Engineer: The target is an XRE-family HTH domain DNA-binding transcriptional regulator from Eubacteriales.

Target sequence: MNFDYKLMGRRIKQRRKELKISQSEFAEKLGISNNHLSAIENGHEKPSFDLFIRICEELKVTSDALTLGAMNTNNPPQQIIDNLKLCSKRDMDIVHRIIEILIQNPEE

Starting binder: HLSPEEQEELQFQKIVAFIILEGIFRRVKSEEEKNLLIKITKIGFKMNVKAIGMSEEEAEREFEEVLEKAKEFVEKMQ

Backbone model:
Amino acid sequence: MNFDYKLMGRRIKQRRKELKISQSEFAEKLGISNNHLSAIENGHEKPSFDLFIRICEELKVTSDALTLGAMNTNNPPQQIIDNLKLCSKRDMDIVHRIIEILIQNPEE
Amino acid sequence: HLSPEEQEELQFQKIVAFIILEGIFRRVKSEEEKNLLIKITKIGFKMNVKAIGMSEEEAEREFEEVLEKAKEFVEKMQ
Repeated sequence: MNFDYKLMGRRIKQRRKELKISQSEFAEKLGISNNHLSAIENGHEKPSFDLFIRICEELKVTSDALTLGAMNTNNPPQQIIDNLKLCSKRDMDIVHRIIEILIQNPEE
Repeated sequence: HLSPEEQEELQFQKIVAFIILEGIFRRVKSEEEKNLLIKITKIGFKMNVKAIGMSEEEAEREFEEVLEKAKEFVEKMQ
């Protein structure tokens, strides 16, 4: 699975500018160095999970605002969730029962 | 102990799970449907992080952290 950190970094920078926060101000709010923030905004460094959440909080955006189109995933859970959003209430009940059966009957 | 590359993969998987869980908490109204989607997200997350060498117990702990952070984030951002 690949993630476009350059796209995400550009969106972080653009949103920071929309809020009229300087790079040095933002780095201070995040508790990181100016160099670290610059590298994240340029896509040269990857934020940790905790830092990613802080970035979303400080920029007042949902996580998908920064990551839409940035994830190239072959991960089945994402595809399953997207498909389930299209399912009827009955279909959701059926899938729920299947998951419960599998949980109650673990295999070796 | 995870390698630097495996640690980066873990952080990525936690971010992916967070994005999914945030969407669930914001968009799904039925508690029953929400719980099902959370279970499915957990299965996928644990499968991926166990593939990089995490134990079942470690994978469980990491998912619970992501779940709580997503819940807190949605509550905070309201």

Analyst: All structures and changes in binding here are computed, not measured.

Engineer: The first step is I20→R + R27→K in the binder's first helix. I20 has no steady contact, and R27 forms a salt bridge with target D64. What happens?

Analyst: The pair comes out ahead in the prediction and becomes the template, the design that further substitutions build on. R20 grazes target M1, K27 keeps the bridge, and the binder shifts on the target. Such small contact changes don't explain the gain.

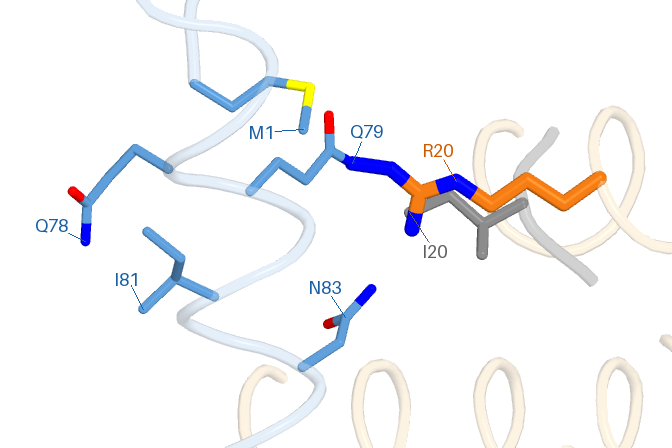
I20→R near target M1, Q78 and Q79, with the old side chain gray, the new one orange and target residues blue. These views use one predicted model apiece and draw its polar contacts as dashes; the text counts only contacts that most of the models share.

Engineer: Next is L36→R + E65→K. L36, in the second helix, brushes target V95, while E65, in the third, sits near the like charge of target D50.

Analyst: That ranks far worse, so neither is kept. Both new side chains lack a steady partner, the pose moves, and binder K69 loses its salt bridge to target D50. Reversing the charge at 65 yields no new pairing, and the rearrangement may be the cost.

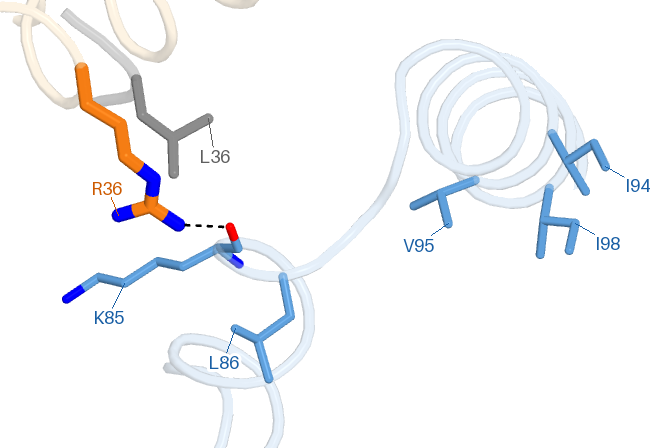
L36→R near target I94, V95 and I98.

Engineer: What about E8→Q + K69→Y? E8 packs and pairs with target K46, and K69 lies against target F49 and I53 while bridging to D50.

Analyst: It is inferior by the score, and the template stands. Q8 only skims target K46, and Y69 keeps the packing without the bridge. Removing both charge pairs plausibly hurts, though their shares can't be separated.

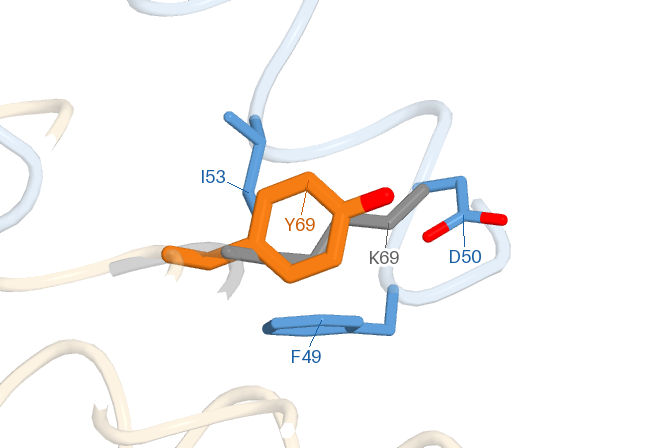
K69→Y beside target F49, D50 and I53.

Engineer: Then F12→H + E33→T + M47→K. F12 rests on target M1, F3 and Y5, and the other two, in the second helix, have no lasting contacts.

Analyst: This ranks better, and all three enter the template. H12 still packs against target F3 and Y5 and adds a hydrogen bond to Y5. T33 meets target L84, while K47 stays free. Binder V16 and I19 gain target F3, although K69 loses its bridge. A ring that can also hydrogen bond may suit this spot, but the credit belongs to the group.

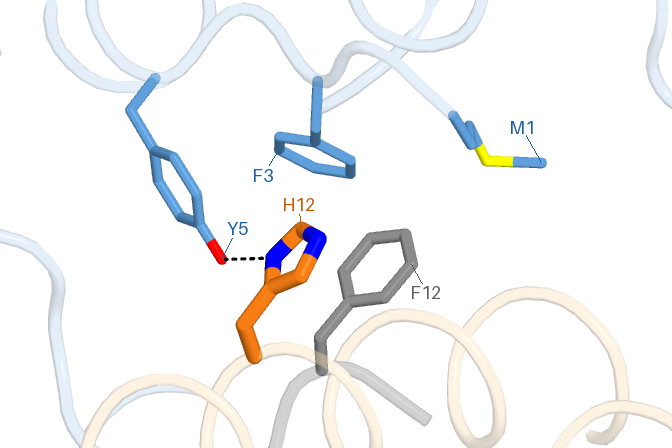
F12→H among target M1, F3 and Y5.

Engineer: How does E8→Q + E65→V + K69→R fare? E8 leans on target K46, E65 is near target D50, and K69 covers target F49 and I53.

Analyst: It ranks about level, so the template is unchanged. Q8 keeps its packing, V65 grazes target F49, and R69 restores the bridge to target D50. The charges look better matched without any net gain, which suggests D50 offers limited reward.

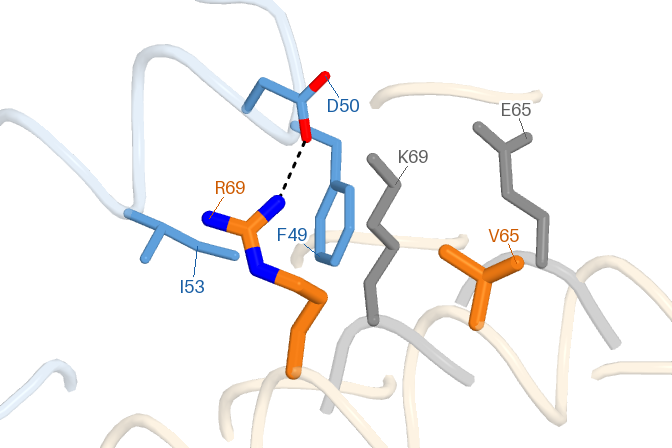
K69→R and E65→V by target F49, D50 and I53.

Engineer: Now K39→N + V66→Y. K39 lightly touches target E100, and V66 sits against target F49.

Analyst: The pair falls far behind in the prediction and is dropped. N39 has no steady contact. Y66 still meets target F49, but binder I15 loses target P47. The larger ring may crowd the packing around F49, though N39 could contribute too.

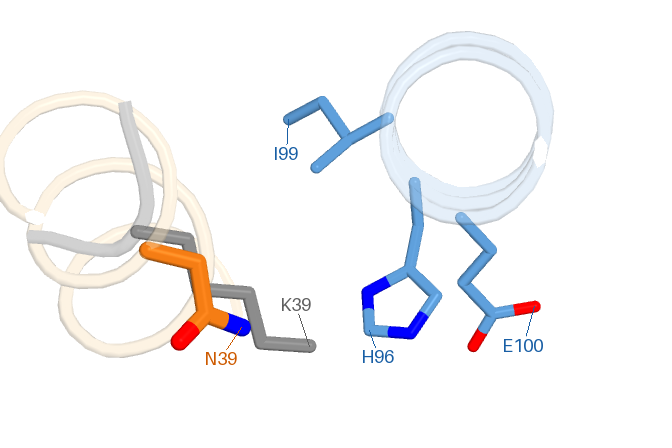
K39→N near target H96, I99 and E100.

Engineer: And I15→F + L36→F? I15 nestles against target P47, F49 and F52, and L36 now contacts target L84, V95, H96 and I99.

Analyst: That is far inferior by the score, so the template holds. The pose shifts, with F15 on target F3, M8 and F52, and F36 on target I94, V95 and I98. Binder H12 loses target F3 and Y5. The rings find hydrophobic partners, but apparently by displacing a better fit.

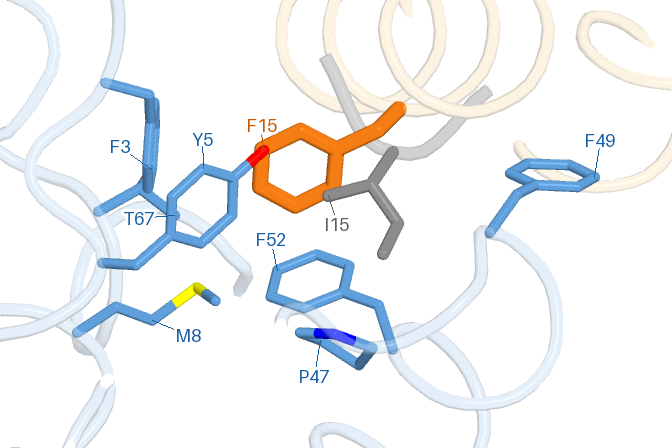
I15→F amid target F3, M8, P47, F49 and F52.

Engineer: Next comes L36→R + I40→P. L36 has those same contacts, and I40 packs against target I99.

Analyst: It comes out ahead in the prediction and becomes the template. Neither new residue holds a steady contact, but binder I19 gains target Q79, and K27 gains target L86 and a hydrogen bond to N83. Proline tends to disrupt helices, so loosening the second helix's hold may let that target segment settle against the first. L36→R also appeared in a much poorer design, so its effect seems to depend on context.

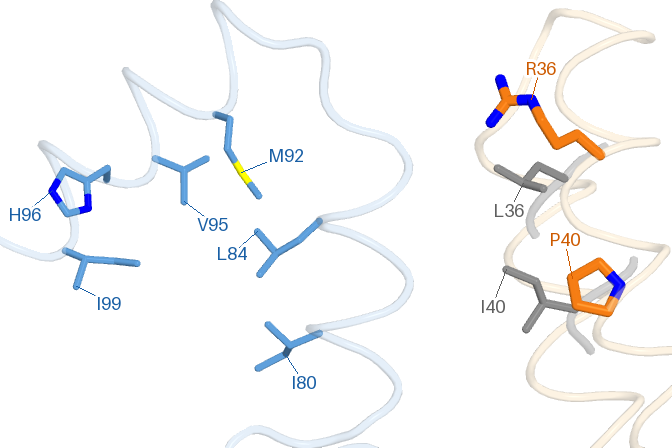
L36→R and I40→P near target L84, V95, H96 and I99.

Engineer: What of I15→L + L37→A? I15 sits on target P47, F49 and F52, and L37 just reaches target L86.

Analyst: This ranks worse and is set aside. A37 keeps the faint contact, whereas L15 packs against target F3 and F52, leaving P47 and F49. Leucine matches isoleucine in size, so the different branching may be what matters.

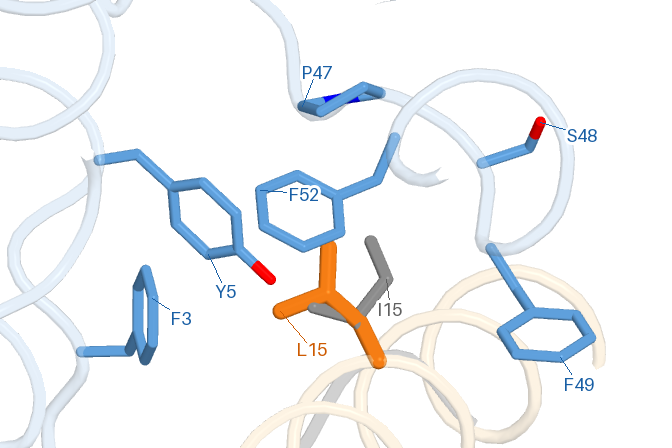
I15→L beside target F3, P47, F49 and F52.

Engineer: Then E8→Y + V66→T, where E8 rests against target K46 and V66 against target F49.

Analyst: The design is inferior by the score, and neither stays. Both positions keep their partners, so the contacts don't explain it. One possibility is that threonine's hydroxyl suits the aromatic face less than valine's methyl does.

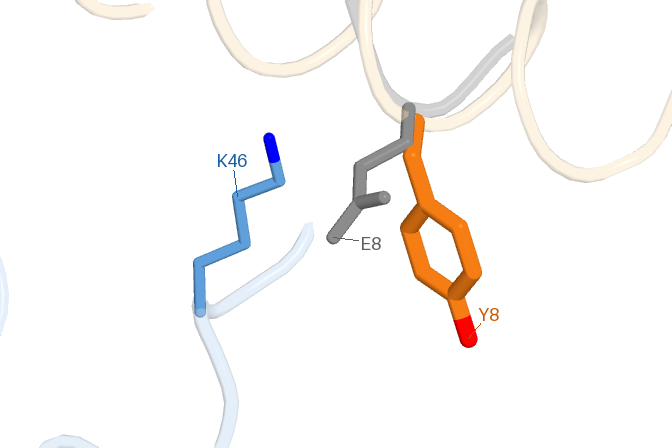
E8→Y next to target K46.

Engineer: How about I15→M + V28→A? I15 contacts target P47, F49 and F52, and V28, in the loop after the first helix, packs against target L86.

Analyst: It comes out behind in the prediction, leaving the template as it is. M15 turns to target F3, Y5 and F52, and the smaller A28 hardly reaches L86. Like phenylalanine and leucine, methionine gives up target P47 and F49, which suggests isoleucine's shape fits there.

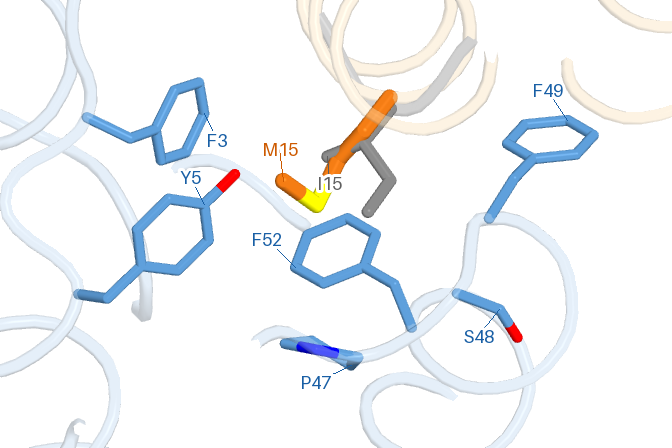
I15→M among target F3, Y5, P47, F49 and F52.

Engineer: Next, R26→Y + V66→I. R26 lies along target T62 and bridges to D64, and V66 touches target F49.

Analyst: That ranks far worse and isn't adopted. Y26 finds no steady partner, and binder K27 also loses its bridge to target D64, while I66 stays on F49. Leaving that aspartate unpaired is a likely cost, though extra bulk at 66 may add to it.

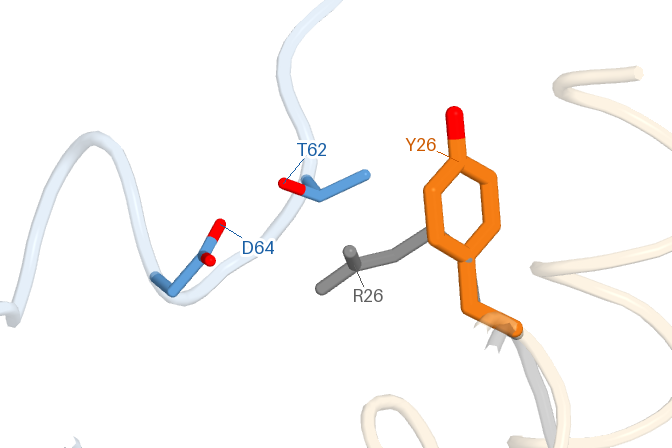
R26→Y near target T62 and D64.

Engineer: What happens with E8→D + K14→L + R20→I? E8 packs against target K46, K14 against target F49, and R20 now pairs with target D82.

Analyst: The trio lands far behind in the prediction and is discarded. D8 bridges to target K46 and L14 stays on F49, but I20 only brushes target I80. The pose moves, and binder K27 loses its bridge. R20's charge may help hold the arrangement, though this step doesn't isolate it.

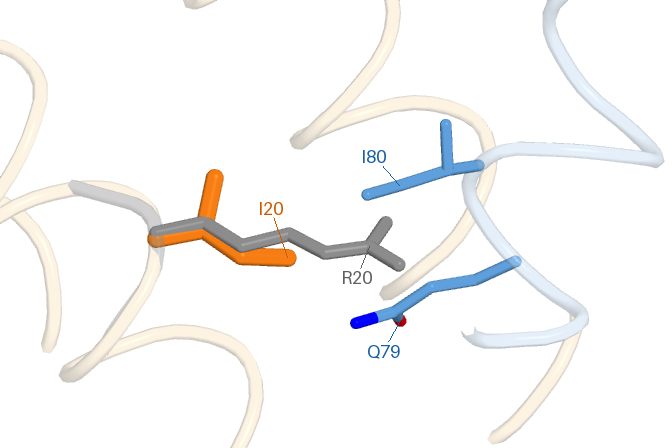
R20→I near target Q79 and I80, with the old binder laid onto the new pose.

Engineer: And Q11→T + E22→T? Q11 packs against target S48 and hydrogen bonds to the backbone of F49. E22 bonds to both the backbone and side chain of target S63.

Analyst: By the score it is far inferior, so both originals remain. T11 keeps the packing and T22 the side-chain bond, but both backbone bonds vanish. Threonine is probably too short to reach, and nearby packing by binder H12, I15 and V16 thins as well.

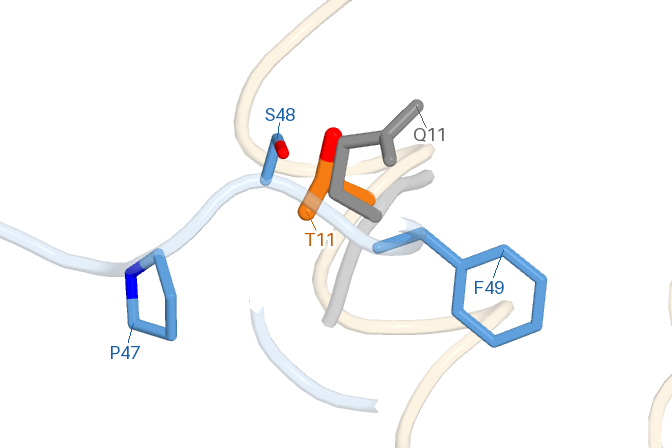
Q11→T beside target P47, S48 and F49.

Engineer: Now H12→I + K27→E. H12 packs against target F3 and Y5 and bonds to Y5. K27 bridges to target D64, bonds to N83 and lies against N83 and L86.

Analyst: This ranks far worse, and the template stays. I12 makes only glancing contacts, with no hydrogen bond, and E27 holds nothing steadily. An acid would be expected to repel target D64, and isoleucine offers neither a ring nor a polar group, so both may contribute.

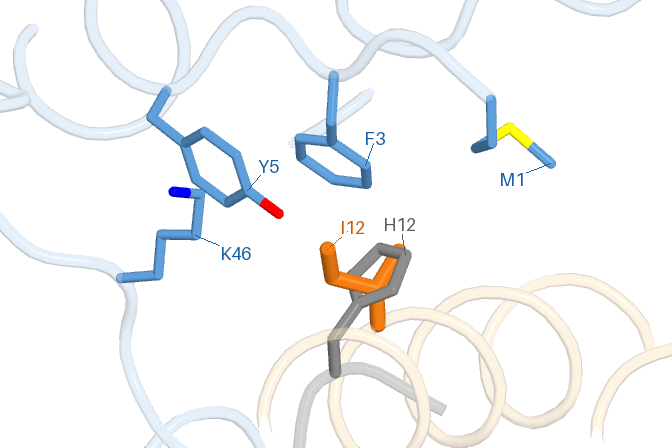
H12→I among target M1, F3, Y5 and K46.

Engineer: What about E8→I + I19→P? E8 touches target K46, and I19 contacts target F3, F52, T67, M71 and Q79.

Analyst: The pair comes out about even in the prediction and isn't carried forward. I8 grazes target K46, P19 packs against target S63, D64 and T67, and binder K27 loses its bridge. Proline within a helix is usually costly, and the contacts don't explain this tolerance.

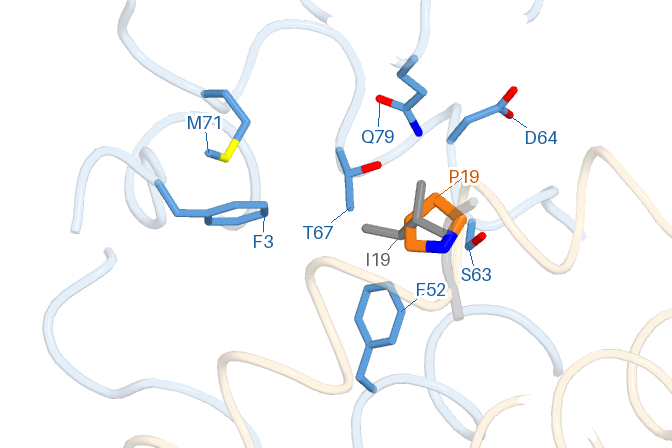
I19→P amid target F52, S63, D64, T67 and M71.

Engineer: Then K27→R + F73→I. K27 engages target D64, N83 and L86, and F73, in the third helix, covers target C56 and E57.

Analyst: It ranks worse, so the template holds. R27 keeps the bridge and target L86 but loses N83, while I73 trades target C56 for I53. Preserving charge and hydrophobicity evidently isn't enough, perhaps because the shapes fit less closely.

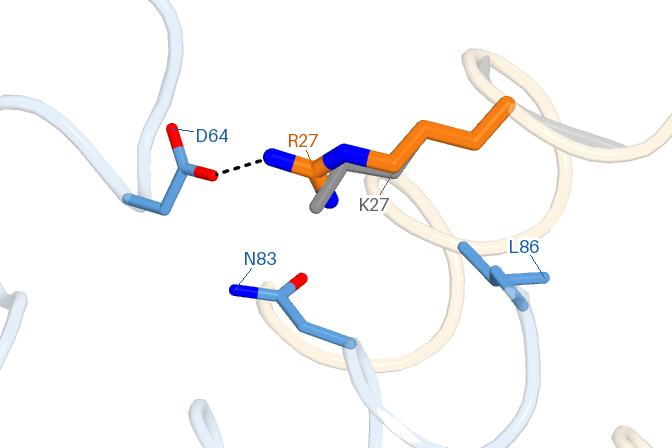
K27→R by target D64, N83 and L86.

Engineer: How does E8→T + K14→D do? E8 rests on target K46, and K14 on target F49.

Analyst: That comes out behind in the prediction and is left out. T8 scarcely reaches target K46, and D14 still touches F49. A short acid probably suits an aromatic neighbour less than lysine's long, positively tipped chain.

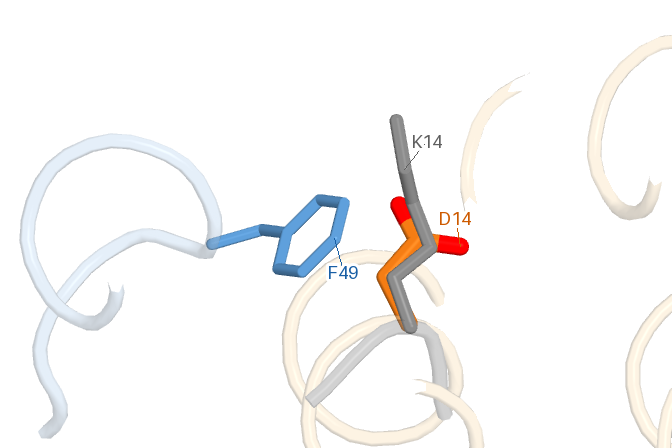
K14→D against target F49.

Engineer: And R26→K + E65→D? R26 packs against target T62 and pairs with D64, and E65 lies near target D50.

Analyst: It is inferior by the score, and neither is kept. K26 retains the bridge and swaps packing for a hydrogen bond to target T62, while D65 grazes target F49. Arginine's broader end may fit better, but the contacts give no clear cause.

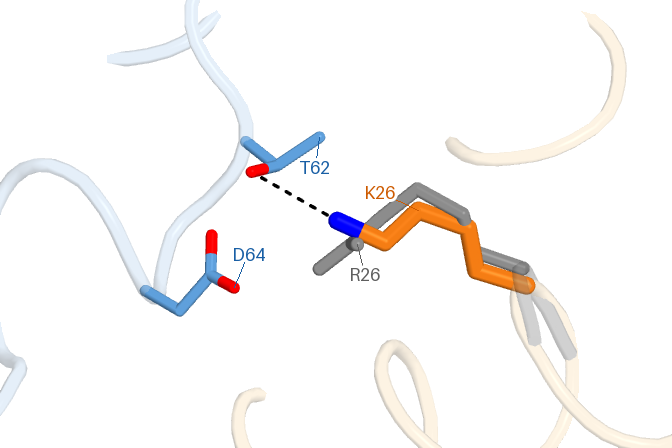
R26→K beside target T62 and D64.

Engineer: Which design is best overall?

Analyst: The template carrying F12→H + I20→R + R27→K + E33→T + L36→R + I40→P + M47→K. It ranks far better than the start, and its interface is predicted with confidence.

Final binder: HLSPEEQEELQHQKIVAFIRLEGIFRKVKSEETKNRLIKPTKIGFKKNVKAIGMSEEEAEREFEEVLEKAKEFVEKMQ

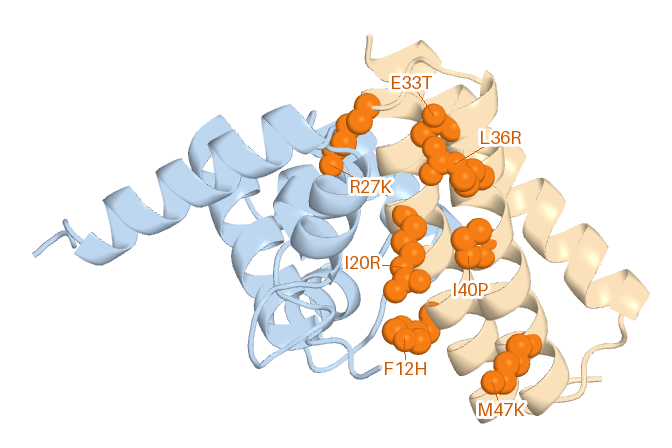
The whole final complex, with the target pale blue, the binder pale orange and side chains that differ from the start as orange spheres.

Engineer: So what does this target want from a binder?

Analyst: The predictions favor a first helix that lays closely fitting nonpolar side chains on the target's aromatic patch of F3, F49 and F52. Isoleucine is preferred at binder position 15, flanked by V16, F18 and the more tolerant 19, with V66 and F73 supporting from the third helix.

Around that core, they favor polar residues with enough reach: binder Q11 and E22 for the backbone of target F49 and S63, and H12 for target Y5. Positive side chains meet the target's acids, with binder R20 at D82 and R26 and K27 at D64. The second helix needs no steady contact.

They disfavor reshaping binder position 15 or 66, shortening 11 and 22, and removing the positive charge at 14, 20, 26 or 27. Since substitutions always came in groups, each preference is an inference about predicted binding.